The starting design is an 80-residue helical minibinder that lies against a PIN domain nuclease from Spirochaetia. All structures here are computed, and all effects on binding come from a model's assessment of the interface rather than from measurement.

Target sequence: MILVDSSVWIDFFKGKENTIPLIELIENNTICINDLILAELLPSVVHKREKELVELLNSITKLDLVVNWNQITSMQILNLKNGINKVGIPDLIIAQNAIEHGVELFSIDNHFFLMEKIHGYKMYNTKN

Starting binder sequence: QQEKEGKKEERKAMFRKLIEIAEAFIKIAEAAGNPRARQVFVLIRAAARFQLDEDDDDDDSDEAAKTLLRRLEIYIRRNQ

This is the structural model for those sequences.
């Protein structure tokens, strides 16, 4: 299972070529989502009246999102200790969610690539 | 100026064509009972609709639009 964050979804809607692998992941039924990502995407999708896209997004396997705030704090302290700065709380929550469920993360945000080196999750690699 | 306007209309025509193709294949996927293919085409149609409705004119998206259209056509051929 691969957790696809909002940066990939948004760039796919913009027609960005590096997000085309999302099509293959949907075909293979290998994607998952969480309530944070849904909260980021659904307002504009509903506003644009894309009813079938709302249904698609709500049909994706949803990972249970439980925030462990002590862990979030520890993750940010470790980030700063390793020169990784200005990571937002939403990104920490997404990384924690991927760690907890043992899934790869598909994202375009460079912070996730930097954090991969020191935290217990792996980035999805588009080589395959 | 006129060249820039021509590129904008060409881009819009590509997205309209992409919507048409996607809508046709949504119906084909429904008739074939293939919900995964249907979801792919719904996603592609939504992306194309967002691009048509977008009020920021990102001319740099022309190559991305052409690539997405080409990818859709290849995907359709594989799934006949």
């Amino acid at each position: 299972m691969i957790l696809v964050d909002s940066s990939v979804w948004i760039d796919f809607f913009k027609g960005k070529e590096n997000t085309i692998p999302l099509i293959e992941l949907i075909e293979n039924n290998t994607i998952c989502i969480n309530d944070l990502i849904l909260a980021e995407l659904l307002p504009s999708v509903v506003h644009k009246r894309e009813k079938e896209l709302v249904e698609l997004l709500n049909s994706i396997t949803k990972l249970d999102l439980v925030v462990n705030w002590n862990q979030i704090t520890s993750m940010q302290i470790l980030n700063l200790k390793n020169g990784i700065n200005k990571v937002g709380i939403p990104d920490l929550i997404i990384a924690q969610n991927a760690i907890e469920h043992g899934v790869e993360l598909f994202s375009i945000d460079n912070h996730f690539f930097l954090m991969e080196k020191i935290h217990g999750y792996k980035m999805y690699n588009t080589k395959n | 100026q006129q060249e820039k306007e021509g590129k904008k209309e060409e881009r819009k025509a590509m997205f309209r064509k992409l919507i048409e193709i996607a809508e046709a294949f949504i119906k084909i996927a429904e008739a074939a009972g293939n919900p995964r293919a249907r979801q792919v085409f719904v996603l592609i149609r939504a992306a194309a609709r967002f691009q048509l409705d977008e009020d920021d004119d990102d001319d740099d998206s022309d190559e991305a639009a052409k690539t997405l259209l080409r990818r859709l056509e290849i995907y359709i051929r594989r799934n006949q």

The binder's second helix forms most of the interface. At its centre, Leu43 rests on target Trp9, Phe12, Phe13 and Leu22, with binder Val40, Ala46, Ala47 and Phe50 extending the nonpolar contact. Along one edge, binder Arg38 and Arg45 pair with target Glu52, and binder Arg49 with target Glu50. The third helix runs past target Glu17, Ile20 and Glu27. Each mutant is made from the baseline, the best design up to that point, and all mutations are in the binder.

R71H replaces a third-helix arginine that lies against target Ile20. The mutant is classified as affinity-neutral in the prediction and is not kept. His71 retains target Ile20 and adds Ile23, so a compact ring appears to serve about as well as the long arginine chain.

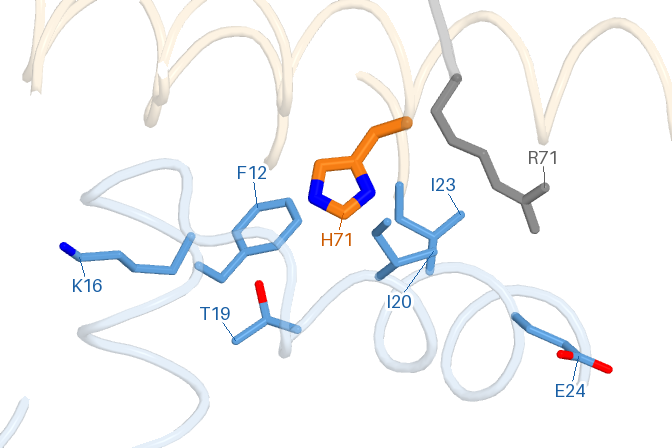
R71H with target Phe12, Ile20 and Ile23, showing the old side chain in gray, the new one in orange and target residues in blue. Only one of the repeated predictions is pictured each time, with dashes for its possible hydrogen bonds; only those that persist from model to model count as bonds in the text.

N79L changes an asparagine near the binder's C-terminus that only grazes target Glu27. Predicted affinity is higher than that of the starting design, and this mutant becomes the baseline. Leu79 makes no lasting target contact, and binder Ala64 loses its packing against target Gly15. The contacts do not explain the gain, although leucine's greater helix propensity may steady the end of the third helix.

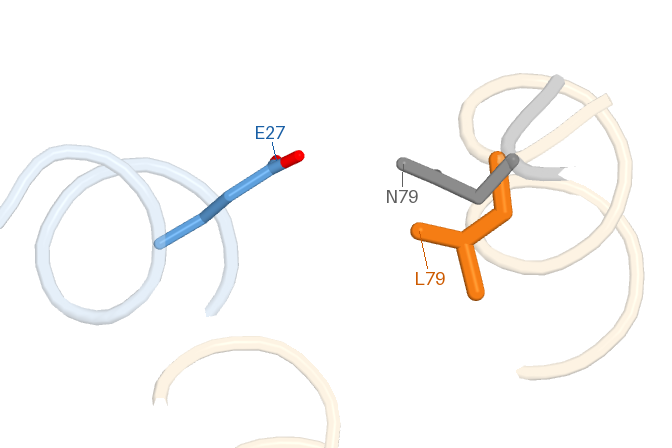
N79L beside target Glu27.

I26K alters a first-helix isoleucine with no consistent target contact. With this change, the binder is predicted to hold the target more tightly, and the mutation is carried forward. Lys26 lies along target Glu52 and forms a salt bridge with it, probably recruiting the first helix to this acidic edge. Elsewhere, binder Thr67 gains contact with target Glu17, while binder Arg49 and Tyr75 lose some packing.

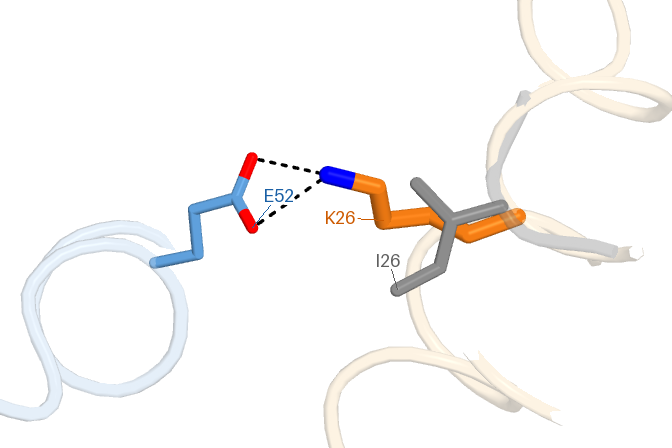
I26K beside target Glu52.

T67L exchanges a third-helix threonine that touches target Glu17 and Ile20. Introducing it is expected to leave affinity about the same, so the baseline stands. Leu67 meets the same residues, suggesting that the extra hydrocarbon finds little more to bury.

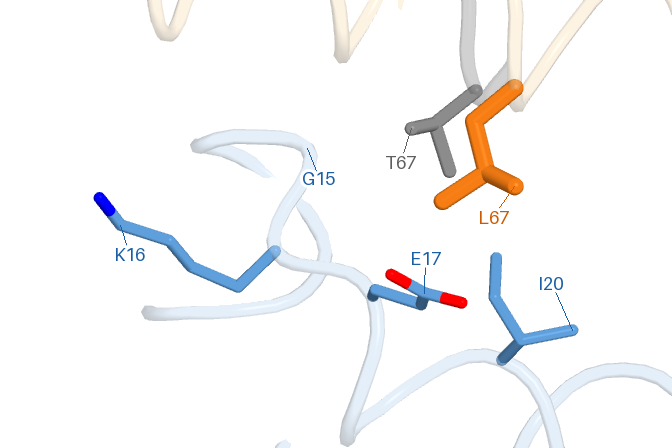
T67L with target Glu17 and Ile20.

R38Y/V40I changes the second helix, where Arg38 pairs with target Glu52 and Val40 sits against target Ile23 and Glu27. Relative to the baseline, computed affinity decreases, and the pair is dropped. Ile40 keeps the valine's partners, but Tyr38 hardly reaches target Glu52, and binder Ala46 and Ala47 lose target Leu53 and Phe12, respectively. The missing salt bridge is a plausible cause, though added bulk at position 40 could also contribute.

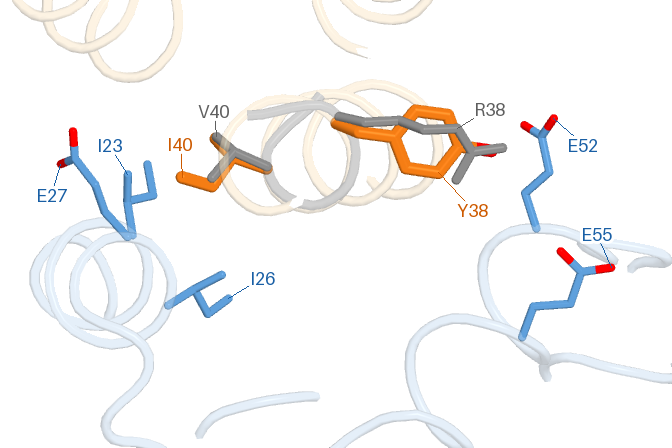
R38Y/V40I with target Ile23, Glu27 and Glu52.

A64D puts an acid in place of a third-helix alanine that skims target Lys14 and Gly15. The complex is predicted to form less readily, and alanine stays. Asp64 presses against target Gly15, where its carboxylate may give up water without gaining a charged partner.

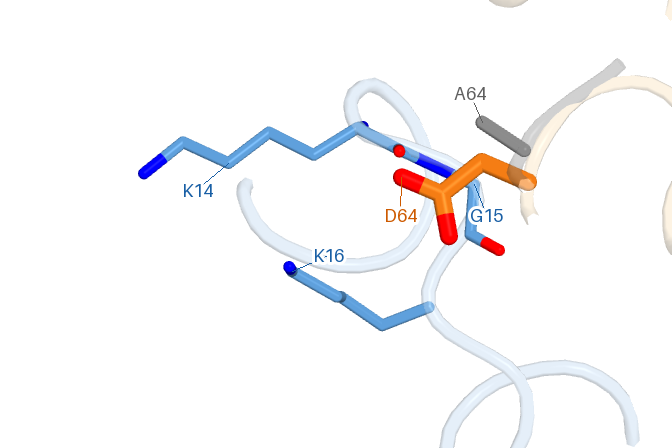
A64D with target Lys14, Gly15 and Lys16.

E30L removes a first-helix glutamate lying near the like charge of target Glu52. The prediction classes this mutant as affinity-neutral, and it is not adopted. Leu30 has no persistent target contact. Any repulsion it relieves is probably small, perhaps because the binder's nearby basic residues already offset it.

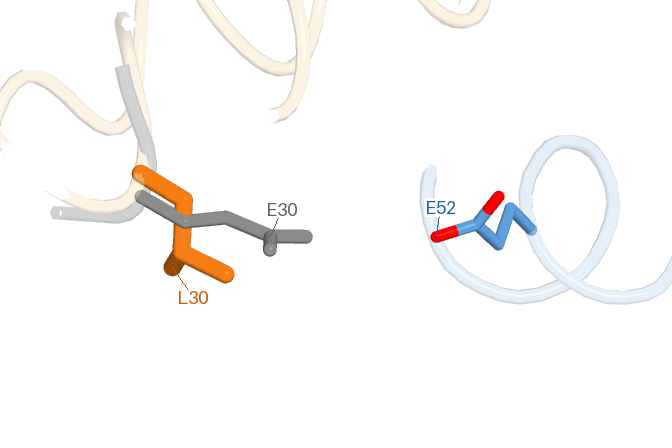
E30L beside target Glu52.

Y75K replaces a third-helix tyrosine resting on target Glu27. This variant's modelled affinity is far lower than the baseline's, and it is discarded. Lys75 still touches target Glu27 and even forms a salt bridge with it, while binder Thr67 loses target Glu17. An ion pair apparently cannot substitute for the broad tyrosine side chain, which may help seat the third helix.

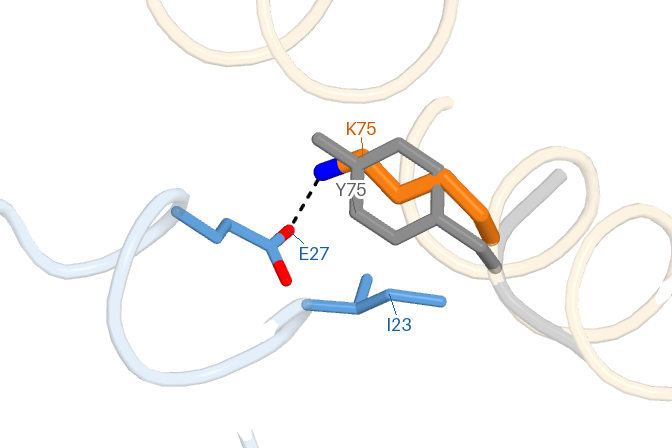
Y75K with target Ile23 and Glu27.

K26Q/R45K/D60E/Y75H spans all three helices. In the baseline, Lys26 and Arg45 pair with target Glu52, Asp60 brushes target Lys16, and Tyr75 lies on target Glu27. This binder is predicted to bind much more loosely and is set aside. Gln26 offers target Glu52 only a hydrogen bond, Lys45 keeps its salt bridge, and binder Arg38 switches to target Glu55. Glu60 pairs with target Lys16, while His75 touches target Ile23 and hydrogen-bonds to Glu27. Weaker charge pairing around target Glu52 and removal of the tyrosine are both plausible causes.

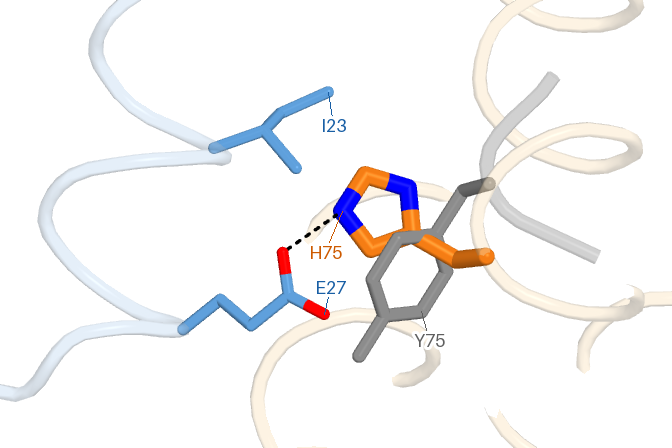
Y75H with target Ile23 and Glu27.

Q39E/L43N/A46G/R49L runs along the second helix. Gln39 touches target Leu56 and hydrogen-bonds to Ser59, Leu43 occupies the target's aromatic patch, Ala46 meets target Leu53, and Arg49 pairs with target Glu50. Introducing the set sharply lowers predicted affinity, and none of it is kept. The binder can no longer be placed reliably, so new contacts cannot be assigned. A polar asparagine in the hydrophobic centre and a helix-weakening glycine are likely liabilities, but their effects are not separated from the others.

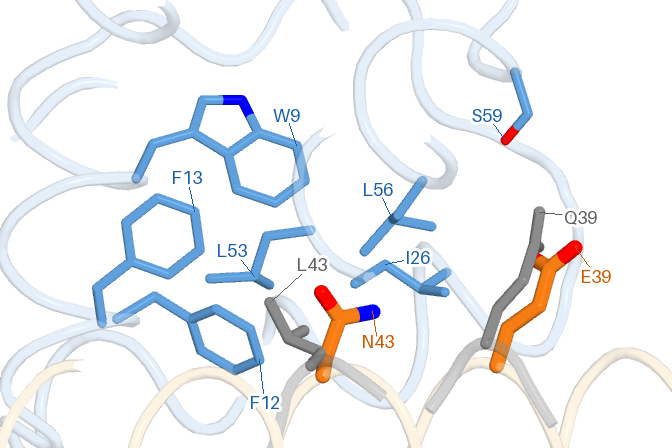
Q39E/L43N with target Trp9, Phe12, Phe13, Leu56 and Ser59.

R36E/A47L changes Arg36, which lies against target Glu27, and Ala47, which faces target Phe12 and Phe13. Computed affinity is maintained, and the baseline is unchanged. Glu36 still touches target Glu27, while Leu47 keeps only target Phe12. Elsewhere, binder Arg71 gains a salt bridge to target Glu17 and binder Arg78 loses one to target Glu27. Both mutations may be tolerated, or their effects may cancel.

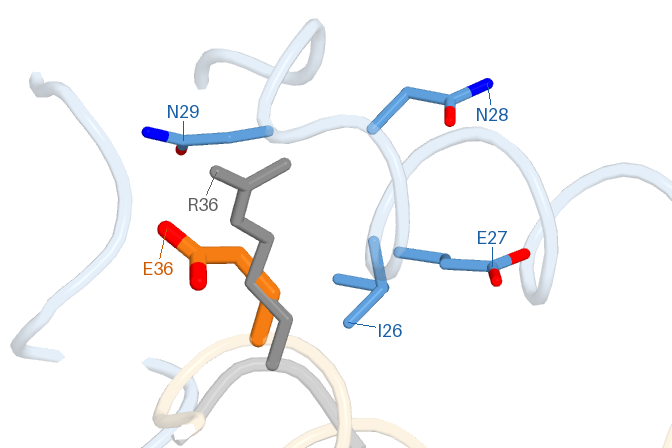
R36E with target Glu27 and Asn29.

K26R/E30L/Q51P/Y75F alters Lys26 and Glu30 near target Glu52, Tyr75 on target Glu27, and Gln51, which touches target Lys14 and hydrogen-bonds to the backbone of target Phe13. Upon these changes, the complex is expected to form far less readily, and the mutant is dropped. Arg26 preserves the salt bridge, Leu30 makes no stable contact, and Phe75 covers target Ile23 and Glu27. Pro51 scarcely meets target Phe13. Proline is a likely culprit, since it forfeits the hydrogen bond and can distort a helix, although loss of the tyrosine hydroxyl may also matter.

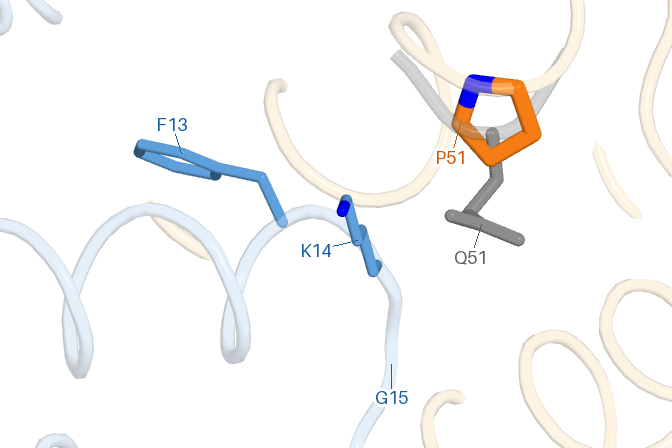
Q51P with target Phe13, Lys14 and Gly15.

A47I enlarges the second-helix alanine facing target Phe12 and Phe13. The mutant is classified as strongly affinity-reducing in the prediction, so alanine remains. Ile47 touches both rings, but binder Leu43 loses target Trp9 and Phe13, and binder Gln51 loses its hydrogen bond to the target backbone. Because leucine is tolerated here alongside R36E, shape seems more important than size: isoleucine branches next to the backbone and may wedge the surfaces apart.

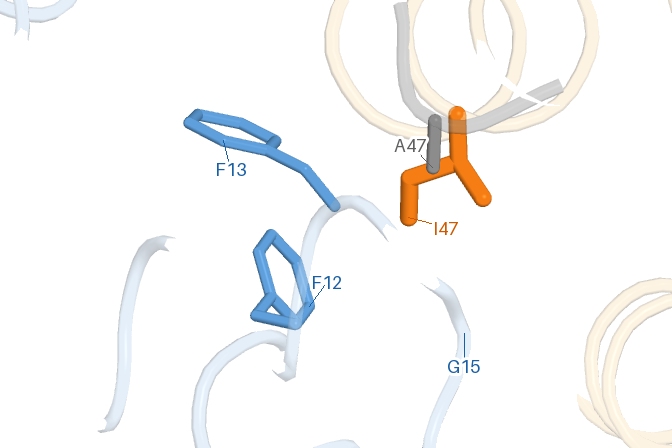
A47I with target Phe12 and Phe13.

R36Q/A64D replaces the arginine against target Glu27 and the alanine near target Lys14 and Gly15. Predicted affinity is lower than the baseline's, and neither mutation is retained. Gln36 touches target Glu27 and Asn29, and Asp64 again meets target Gly15. The loss resembles that of A64D alone, which points to the aspartate.

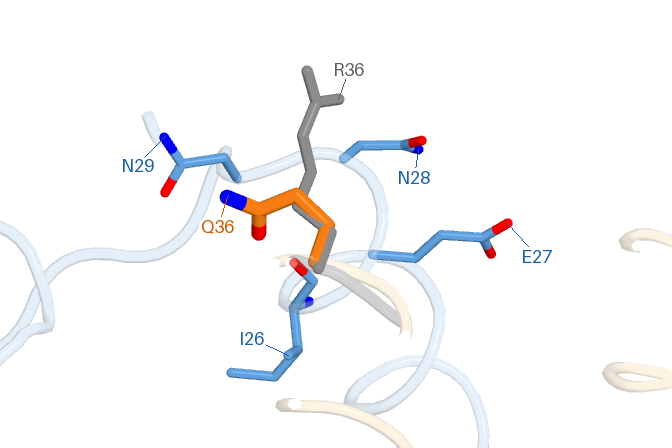
R36Q with target Glu27 and Asn29.

V40A trims the valine that sits against target Ile23 and Glu27. The resulting binder is modelled as binding more loosely, and valine stays. Ala40 falls almost out of reach of both residues. Neighbouring contacts rearrange, with binder Leu43 trading target Trp9 for Ile23 and binder Gln39 losing its hydrogen bond to target Ser59. Valine probably fills a space that keeps the second helix in position.

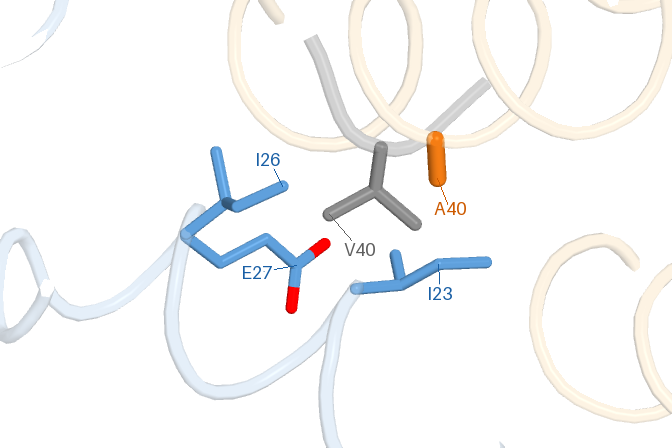
V40A with target Ile23, Ile26 and Glu27.

R36H/R38M/A46L/L68Y changes the residues that meet target Glu27, Glu52 and Leu53, respectively, together with Leu68, which has no regular target partner. Introducing them greatly lowers computed affinity, leaving the baseline in place. His36 touches target Glu27 and Asn29, Leu46 keeps target Leu53, and Tyr68 reaches target Phe12 and Ile20, hydrogen-bonding to the former's backbone. However, Met38 leaves the interface, binder Leu43 loses target Trp9, and binder Phe50 loses target Lys48. The lost salt bridge or crowding near the centre may outweigh the additions.

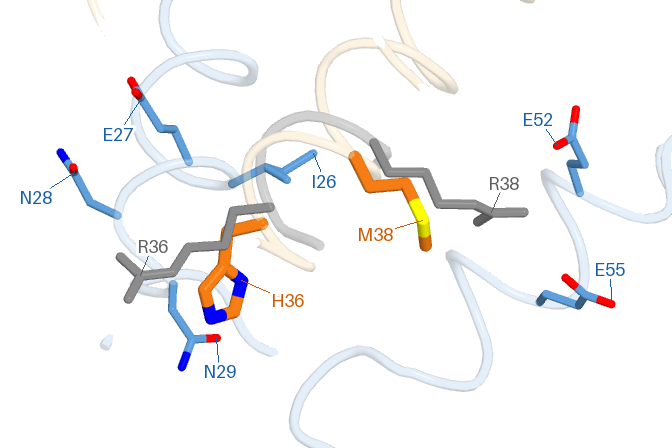
R36H/R38M with target Glu27, Asn29, Glu52 and Glu55.

V42I/R71E alters Val42, against target Glu52 and Leu56, and Arg71, against target Ile20 and Ile23. With the baseline as reference, predicted affinity increases, and both mutations are carried forward. Ile42 additionally reaches target Leu53, Glu71 keeps target Ile20, and binder Leu68 now touches target Gly15. Fuller packing by the extra methyl group is a reasonable explanation, but a contribution from Glu71 cannot be excluded.

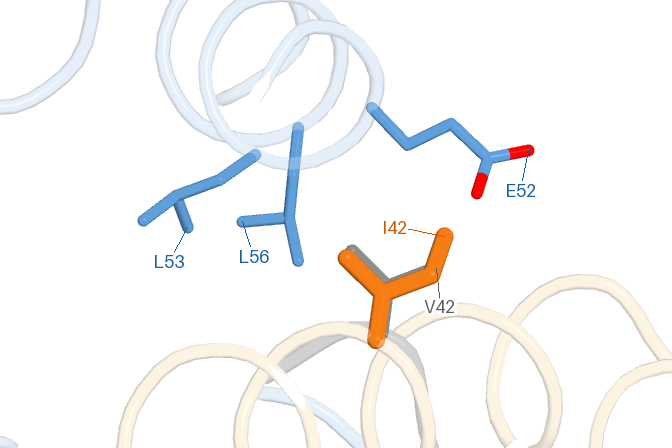
V42I with target Glu52, Leu53 and Leu56.

D60E lengthens a third-helix aspartate that, in the current baseline, forms a salt bridge with target Lys16. The complex is predicted to form about as readily, and the baseline is retained. Glu60 makes the same bridge, suggesting that the flexible lysine accommodates either acid.

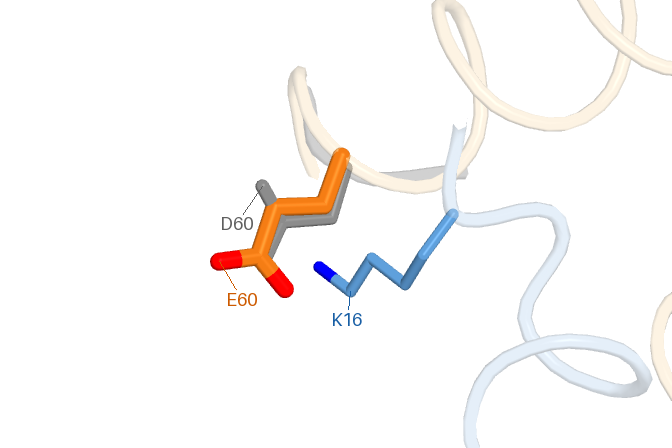
D60E beside target Lys16.

L18M/R36G/F50M/D60E combines that exchange with changes in the other helices. Leu18 has no settled target contact, Arg36 touches target Glu27 and Asn29, Phe50 lies among target Phe13, Lys48, Glu50 and Leu53, and Asp60 pairs with target Lys16. The prediction classes the mutant as affinity-enhancing, and it becomes the baseline. Met18 stays out of the interface, Gly36 only grazes target Glu27, Met50 keeps target Phe13 and Lys48, and Glu60 preserves the salt bridge. Binder Val40 gains target Glu27, while binder Ala64 loses target Gly15. These contacts offer no clear explanation. Since D60E alone is neutral, the gain probably involves one or more of the other mutations.

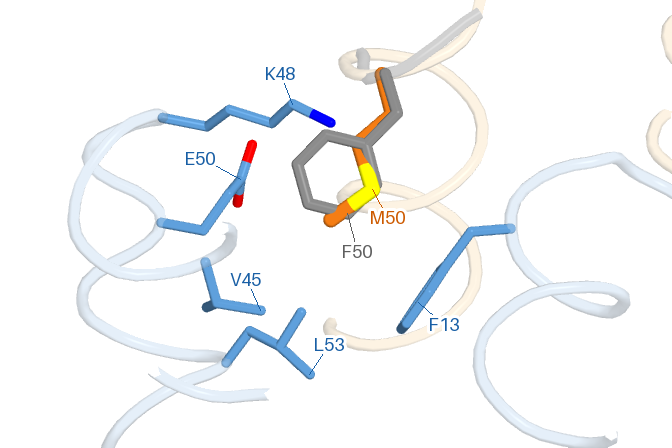
F50M with target Phe13, Lys48, Glu50 and Leu53.

This mutant is the best design overall. It carries L18M/I26K/R36G/V42I/F50M/D60E/R71E/N79L, has a confidently modelled interface, and is predicted to bind far better than the starting design.

Final binder sequence: QQEKEGKKEERKAMFRKMIEIAEAFKKIAEAAGNPGARQVFILIRAAARMQLDEDDDDDESDEAAKTLLRELEIYIRRLQ

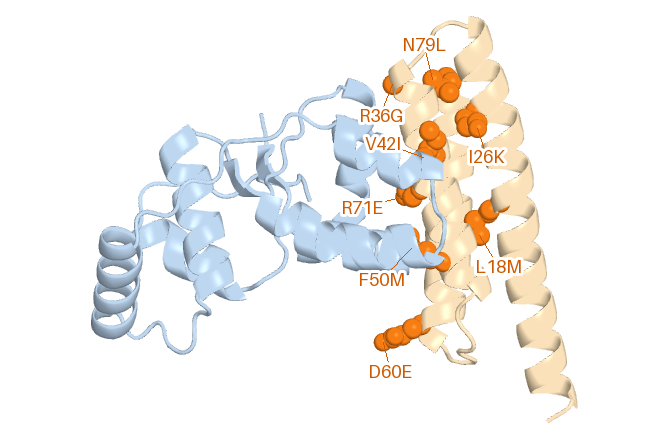
The final complex, with the target in pale blue, the binder in pale orange and the side chains that differ from the start as orange spheres.

Against this target, the predictions favor a helix that fits a nonpolar face closely over target Trp9, Phe12 and Phe13. On the binder, that means leucine at 43, a side chain larger than alanine at 40, as valine provides, and compact neighbours at 46 and 47, although leucine at 47 is tolerated in one combination. Binder Ile42 and Met50 suit the margins of this face, but each is supported only as part of a group. Binder Gln51 adds a hydrogen bond to the target backbone.

Around this centre, the predictions favor positive charge facing target Glu52 and Glu50, supplied by binder Lys26, Arg38, Arg45 and Arg49, with the clearest evidence for Lys26. On the third helix, they favor tyrosine at 75 against target Ile23 and Glu27 and leucine at 79, and they accept either acid at 60 opposite target Lys16. Binder positions 30, 36, 67 and 71 appear more permissive. The changes to avoid are isoleucine at 47, alanine at 40, aspartate at 64 and lysine at 75. Combined mutants also argue, less directly, against a polar residue at 43, glycine at 46, proline at 51 and removal of Arg38. A new salt bridge or hydrogen bond is not enough to raise predicted affinity when it comes at the expense of established packing.